Minibinder mutations against a thioredoxin-like fold protein

The binder covers a mostly helical surface on a thioredoxin-like fold domain-containing protein from Gammaproteobacteria. Leucine and isoleucine side chains lie there beside a short loop and a number of charged residues, most of them acidic. All structures and binding effects described here come from computation, not from measurement.

Target sequence: MSRPVPDAEILIATGCAHCPAVLQALSDLIKEGLISELRVSNIVVDPARAQELGVRTTPWTRIGPFTLPGNYSPKELRHWAQQAGSEEGIADYIRSHLKDGQLQQIEDFLNQHPEWLEVIISLLEQEDLEIQVRLGLDAVLESLAGSDALKQLTPEFARLSEHDNAQIRGDATHYLALSGDPAVRPQLEKRLEDDSAEIREIAREGLDHLAAASG

Starting binder, 94 residues: NEALKEFLERLRKLLDKLSDEIRKALLIILRALAKELEEDDDDDFEENLRRYRRLTRLLRKFVNEFEDDEEAREVVREMRAFIRAAEEEYRAAR

Co-folded model of the target and the binder:
Amino acid sequence: MSRPVPDAEILIATGCAHCPAVLQALSDLIKEGLISELRVSNIVVDPARAQELGVRTTPWTRIGPFTLPGNYSPKELRHWAQQAGSEEGIADYIRSHLKDGQLQQIEDFLNQHPEWLEVIISLLEQEDLEIQVRLGLDAVLESLAGSDALKQLTPEFARLSEHDNAQIRGDATHYLALSGDPAVRPQLEKRLEDDSAEIREIAREGLDHLAAASG
Amino acid sequence: NEALKEFLERLRKLLDKLSDEIRKALLIILRALAKELEEDDDDDFEENLRRYRRLTRLLRKFVNEFEDDEEAREVVREMRAFIRAAEEEYRAAR
Repeated sequence: MSRPVPDAEILIATGCAHCPAVLQALSDLIKEGLISELRVSNIVVDPARAQELGVRTTPWTRIGPFTLPGNYSPKELRHWAQQAGSEEGIADYIRSHLKDGQLQQIEDFLNQHPEWLEVIISLLEQEDLEIQVRLGLDAVLESLAGSDALKQLTPEFARLSEHDNAQIRGDATHYLALSGDPAVRPQLEKRLEDDSAEIREIAREGLDHLAAASG
Repeated sequence: NEALKEFLERLRKLLDKLSDEIRKALLIILRALAKELEEDDDDDFEENLRRYRRLTRLLRKFVNEFEDDEEAREVVREMRAFIRAAEEEYRAAR
């Protein structure tokens, strides 16, 4: 199955040292048919576009849903063009940028694209997920406590709360409680019998939180 | 919160001693701590309790990952001390 070819945009500025290389790389991707359209804006000439997008530094690139601020290599830009439009590509974008410490960028990305939040489930079930990615995902989910988006994920968190790996199981139990959805109470009650003392504590705290919120 | 500020500063001093993997994980925690300092509102005890439980849970994830790591030993020790002090302080204030 072929994927839709993404469009792209780049913001440049007069005198920007890295902008020529990034612009050339994007031009090459258009010539190869890996991106469909390229919008180029010079923020010295058109500062309103930078303001509209919240961009403060150049080069600033978008390929499909991916925001790519700074000096990306031609290989990296090609990679993201090829990854656009698939859940695997979105997951890879989230993982790679969290691994590099770009938590704010991923928080912004998921705020702009709440439809992609469910993709993080594939990351959360990985037993070898890098710790900085796991911590970054926790921070994102904490910022969404009680939200409808988080509640829509409770079936997946319920499934993961039964995982053999205690770390995955404990994180999922925490995220069930974080949803604030009273419907998750049976799953939290099941975890009160967990072999892990830490998971039993997480379940207890979650049940207490749900009870307090109902008052 | 002065205790949270002091803890943040102690952890920041340890960054330069750490390998890239551990340093990046610690930076995420430092960002979370700094964000909580900006949002701190001492007028709501229930919100403060929720905030401290969130922070201690996050710190425990780091501790669990690195508890046997010699390079991270000092960071883990600092985090464990903070968790204990925070829990004692809230229970005593009750």

From the binder's helix 2, I28 and I29 rest against target L135, K24 pairs with target D100, and R31 and K35 form salt bridges with target E107. From helix 3, L58 and K61 also meet target L135, while E65 and F66 lie against target I131. The binder's R53, R54, R57 and K61 engage an acidic region made up of target D138, E142, D171 and E205.

All mutations are in the binder. Each variant is built on, and compared with, the best design so far, called the parent.

Variant 1. The predicted affinity of K24E+R31N+L58W sinks below the parent's. On helix 3, W58 keeps the leucine's contacts, reaches target A139 and hydrogen-bonds to target D138. On helix 2, however, E24 gives up the salt bridge to target D100, and N31 loses the arginine's hold on target L103, Q104 and E107. Those losses may outweigh the new contacts, or the bulky tryptophan may carry a cost of its own.

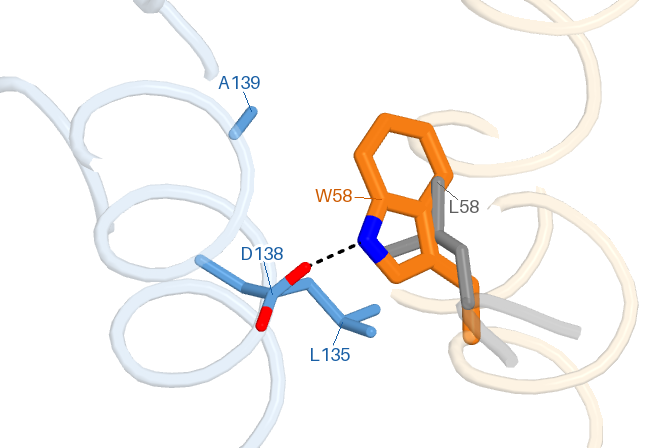
L58W beside target L135, D138 and A139, with the old side chain in gray, the new one in orange and target residues in blue. The close-ups each come from a single predicted structure, whose polar contacts are dashed; the text counts only contacts that most of the models share.

Variant 2. Computationally, the binder carrying I28L+K35S+R60K binds less favorably than the parent. L28 keeps target Q132 and L135 and adds L103, and K60 finds a salt bridge with target E201. Serine at 35 cannot replace the lysine's pairing with target E107, which is a plausible but unisolated cause of the decline.

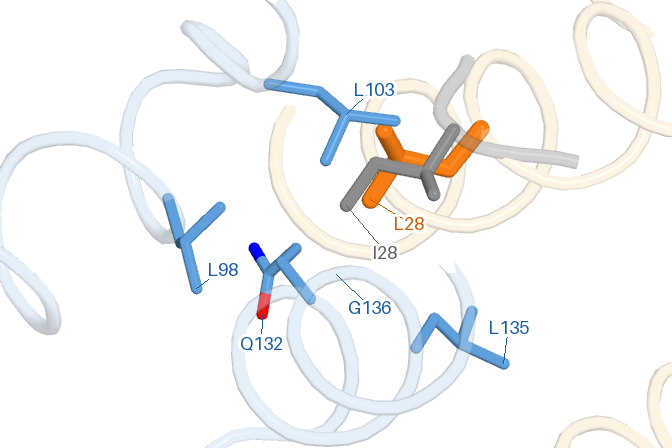
I28L among target L98, L103, Q132, L135 and G136.

Variant 3. K24Q against the parent: predicted equivalent. The lysine on helix 2 lies against target D100 and pairs with its charge, whereas the neutral glutamine only grazes target D100, G101 and Q132. That salt bridge appears to be worth little, perhaps because water competes well for both partners.

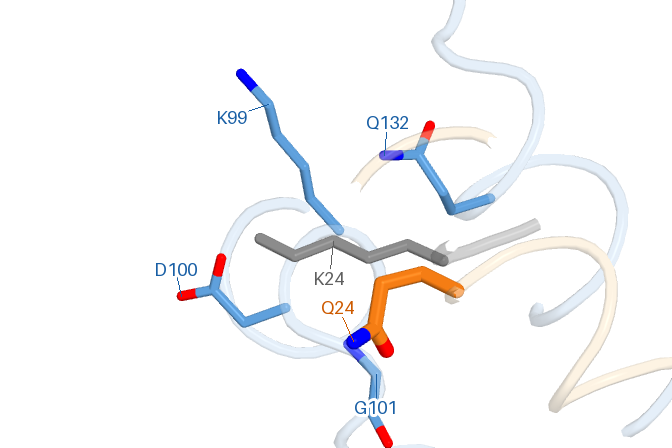
K24Q near target K99, D100, G101 and Q132.

Variant 4. The binder with K24S is expected to bind as avidly as the parent. Serine also forfeits the pairing with target D100 and makes only glancing contact with target K99 and Q132. Taken with the glutamine result, this suggests that position 24 needs neither length nor positive charge.

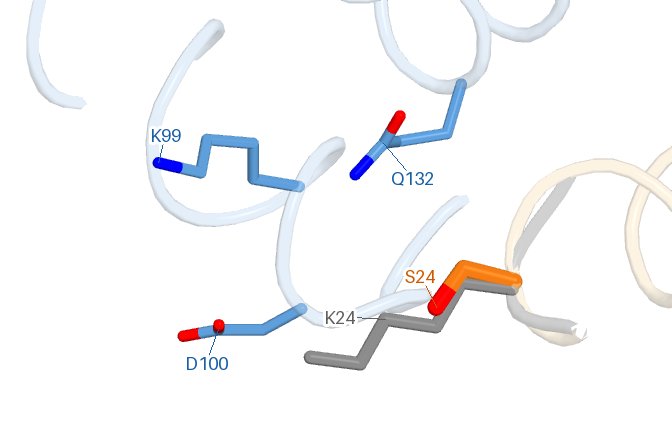
K24S near target K99, D100 and Q132.

Variant 5. As I read the prediction, K35R+R60Y+F66A is a large loss for binding. No reliable bound arrangement emerges, so the new contacts are unknown. In the parent, K35 pairs with target E107, R60 hardly reaches the target, and F66 covers target I131. Removing that hydrophobic ring is one suspect, but the three mutations cannot be separated.

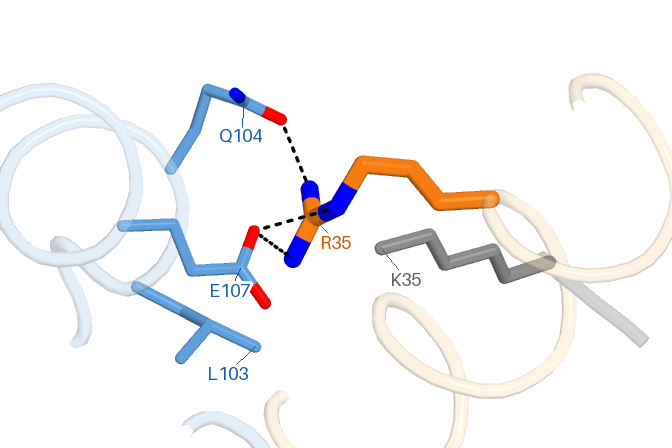
K35R with target L103, Q104 and E107.

Variant 6. The modelled affinity of I28T+I29F+R50N falls below the parent's. F29 still meets target L135, and position 50 has little contact to lose. The smaller, more polar T28 only skims target Q132 and L135, where isoleucine sits snugly, and the binder's salt bridges to target D100 and E205 also disappear. Thinner nonpolar cover over L135 may explain the drop.

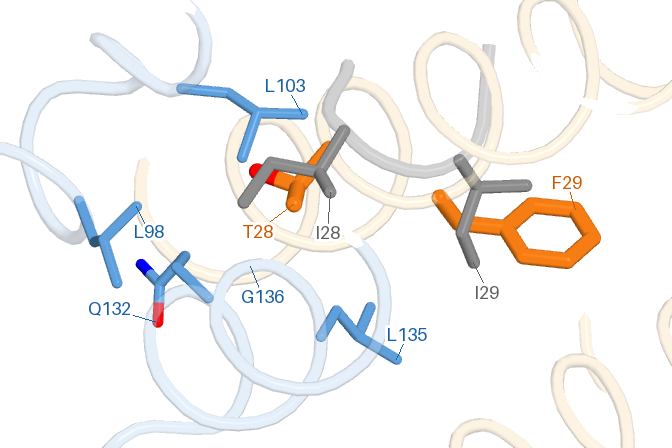
I28T and I29F with target L103, Q132, L135 and G136.

Variant 7. In the calculations, the binder carrying F62H binds far less favorably than the parent, and it cannot be placed on the target with confidence. F62 on helix 3 only brushes target L135, so direct contacts do not explain the effect. The phenylalanine may instead support the packing of the binder's own helices, a job for which polar histidine is less suited.

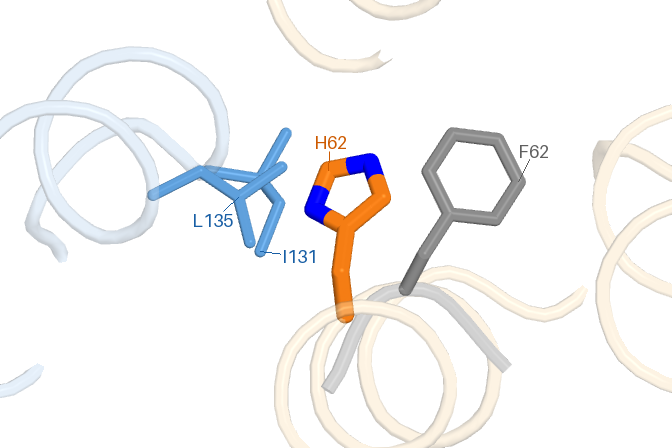
F62H laid onto the parent's pose, with target I131 and L135.

Variant 8. A25Y against the parent: predicted far worse. The alanine on helix 2 sits just within reach of target I131, Q132 and L135, and with tyrosine the model settles on no dependable complex. The likely reason is space, since a gap that admits a methyl group may have no room for an aromatic ring.

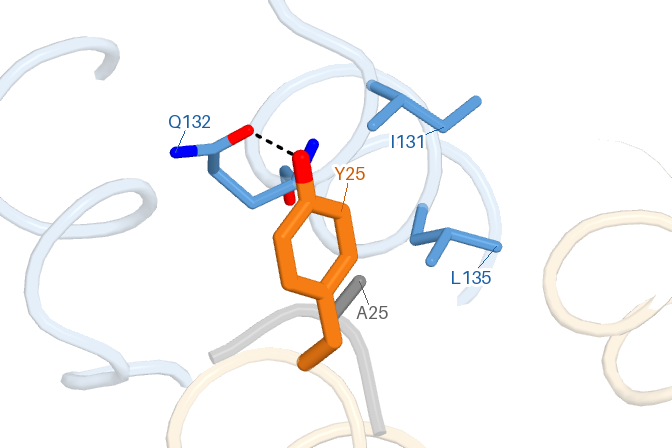
A25Y with target I131, Q132 and L135.

Variant 9. The binder with I29R is expected to bind far less avidly than the parent. Isoleucine contacts target L135, but arginine lies against target A139 and the binder shifts. Neighboring I28 loses target Q132 and L135 as well. A long, charged side chain seems to fit poorly in this nonpolar part of the interface.

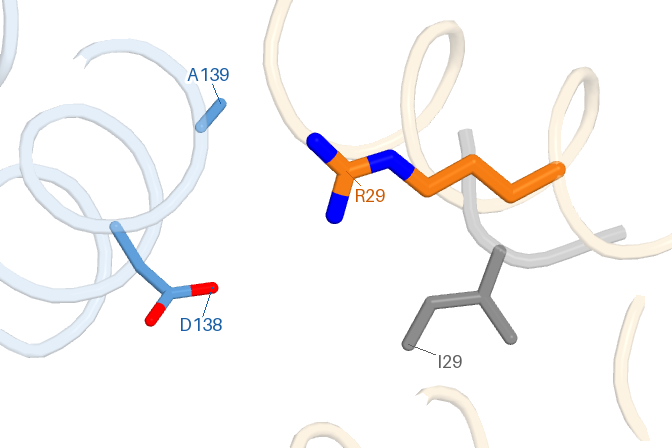
I29R with target D138 and A139, the parent laid onto the variant's pose.

Variant 10. To my eye, K35I+L58V+E65R is a large predicted loss. I35 cannot pair with target E107, and the shorter V58 loses target D138 and scarcely reaches L135. R65 still rests on target I131, but it reverses a charge in the vicinity of target R134. Any of these changes could contribute.

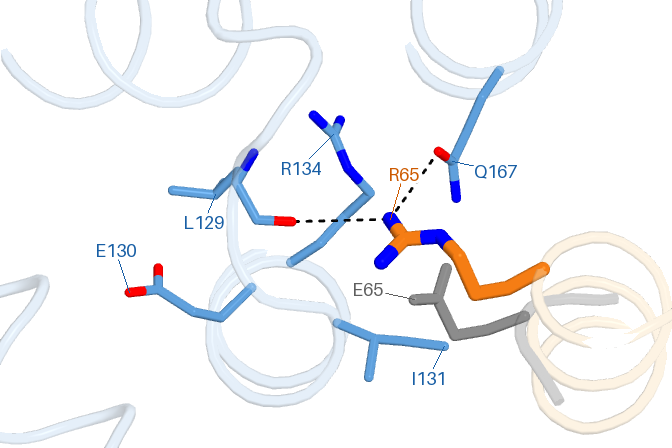
E65R with target E130, I131, R134 and Q167.

Variant 11. The computed affinity of I28E+F62Y+F66Y drops far below the parent's, and no trustworthy complex is available to inspect. Glutamate puts a charge where I28 meets target L135, while the tyrosines add hydroxyls to rings near target L135 and I131. The cost of burying polar groups is a reasonable guess at the cause.

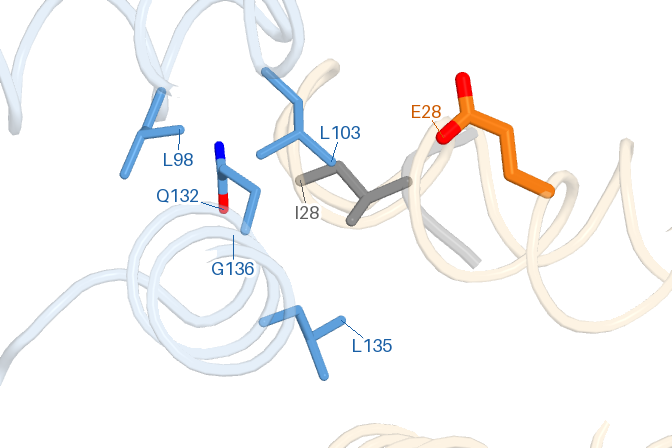
I28E laid onto the parent's pose, with target L103, Q132 and L135.

Variant 12. Computationally, the binder carrying A32V binds more favorably than the parent. Alanine at this helix 2 position makes no lasting contact, whereas valine lightly touches target L103 and A139, and the binder's I28 now also settles against L103. A little extra nonpolar bulk seems to fill spare room at the edge of the hydrophobic patch. A32V is carried forward in the new parent.

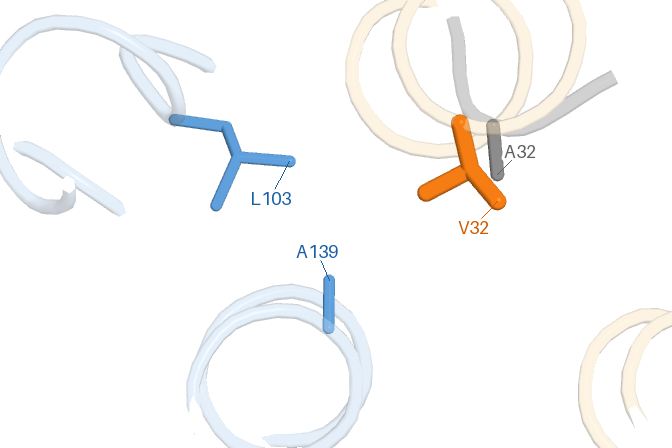
A32V with target L103 and A139.

Variant 13. R53K+E65W+F66V against the new parent: predicted worse. All three are on helix 3. K53 keeps its charge but loses the arginine's salt bridges to target E201 and E205. W65 contacts target I131 as the glutamate does, while V66 no longer reaches it. The tryptophan apparently fails to make up for the lost ring, the lost salt bridges, or both.

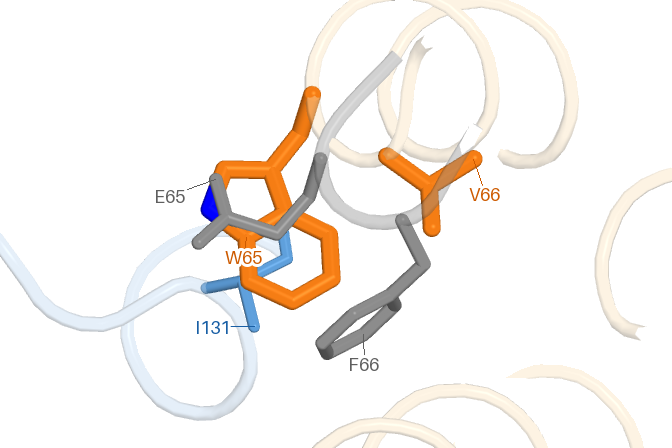
E65W and F66V with target I131.

Variant 14. The binder with R57Q+L58V+F66K is predicted to bind less avidly than the parent. Q57 gives up the arginine's contacts with target H174 and E205, V58 keeps target L135 but not D138, and K66 leaves target I131. The binder shifts, and its R31 parts from target E107. Helix 3 appears to lose more grip than new contacts from helix 2 restore.

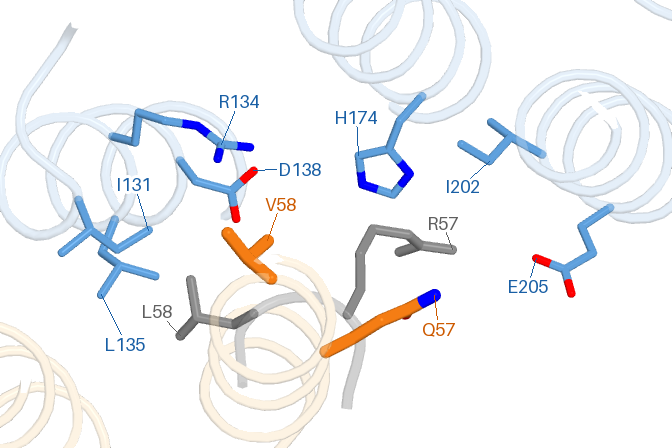
L58V and R57Q with target L135, D138, H174 and E205.

Variant 15. As I read the model, K24R+L58D+F66L is a large loss for binding. R24 retains the salt bridge to target D100 and adds a hydrogen bond to the backbone of target K99. D58, however, trades the leucine's packing for a negative charge beside target D138, and L66 falls away from target I131. Repulsion and lost packing probably overwhelm any gain at position 24.

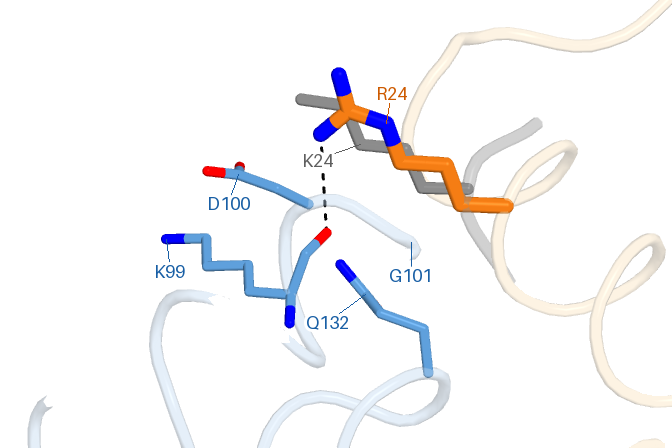
K24R near target K99, D100, G101 and Q132.

Variant 16. The predicted affinity of E21Q+I29N+R53Y sinks far below the parent's, and the binder's placement becomes uncertain. In the parent, E21 has only marginal contact, I29 meets target L135, and R53 pairs with target E201 and E205. A polar residue at 29 is a likely contributor, given the I29R result, though losing the charge at 53 may matter too.

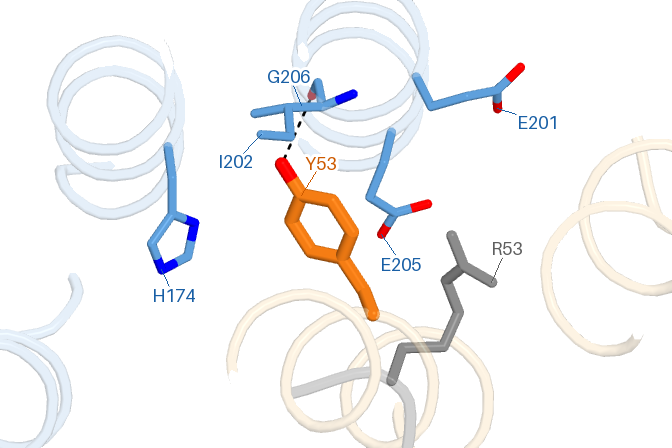
R53Y with target H174, E201, I202 and E205.

Variant 17. In the calculations, the binder carrying K61R+F62L+F66L binds far less favorably than the parent. R61 keeps the salt bridge to target D171 but loses the one to D138, along with the lysine's packing against target R134 and L135. L62 only grazes target I131, and L66 loses contact with it. Each mutation preserves chemical class, so shape seems to matter in this part of helix 3.

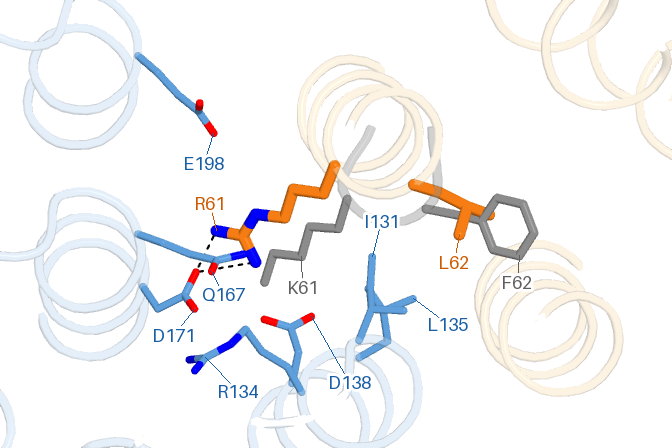
K61R and F62L with target I131, R134, L135, D138 and D171.

Variant 18. K24G+R31T+R60K against the parent: predicted better. G24 gives up the salt bridge to target D100, T31 keeps target L103 but drops Q104 and E107, and position 60 stays out of steady contact. Elsewhere, the binder's L27 now meets target G101, E21 meets target I131, and K35 hydrogen-bonds to target Q104, while R53 and R54 lose their salt bridges. Smaller side chains may let helix 2 settle closer to the target's loop, though no single mutation can take the credit. All three are carried forward.

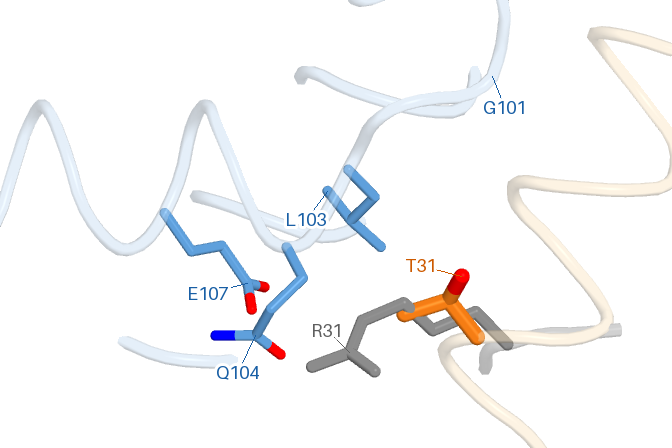
R31T with target G101, L103, Q104 and E107.

The best design overall is variant 18, which carries K24G+R31T+A32V+R60K. It is predicted to bind far better than the starting design, and its interface is modelled with confidence.

Final sequence: NEALKEFLERLRKLLDKLSDEIRGALLIILTVLAKELEEDDDDDFEENLRRYRRLTRLLKKFVNEFEDDEEAREVVREMRAFIRAAEEEYRAAR

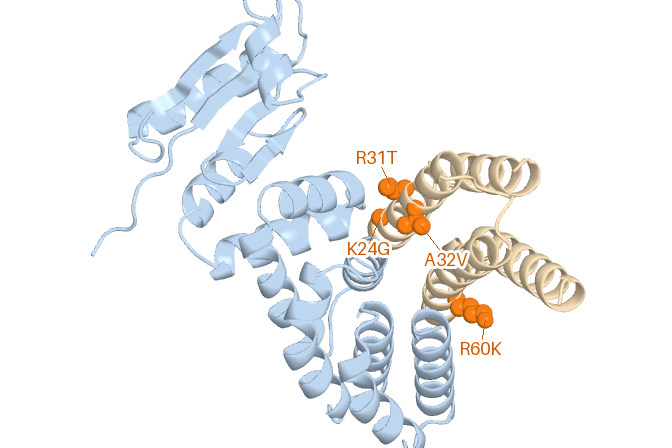
The whole final complex, with the target in pale blue, the binder in pale orange and the side chains that differ from the start as orange spheres.

The predictions favor a binder that closely covers the hydrophobic patch of target L103, I131 and L135. On the binder, that means isoleucine at 28 and 29, leucine at 58, phenylalanine at 66 and a modest nonpolar side chain such as valine at 32. Single mutations support the choices at 29 and 32, whereas the evidence for 28, 58 and 66 comes only from combinations. The binder's small A25 and aromatic F62 are also worth keeping, despite their faint contacts.

Around the patch, the predictions favor positive side chains facing the target's acids: K35 toward target E107, R57 toward target D138, E142 and D171, and K61 toward target D171. Not every salt bridge matters, however. The one from binder position 24 is dispensable, and the best design pairs glycine there with a compact threonine at 31.

The changes to avoid in the binder are a bulky ring at 25, charged or polar residues at 28 and 29, histidine at 62, and an acid at 58 beside target D138. Every variant that replaces the binder's K35, L58 or F66 is also predicted to bind worse, although each carries other mutations too.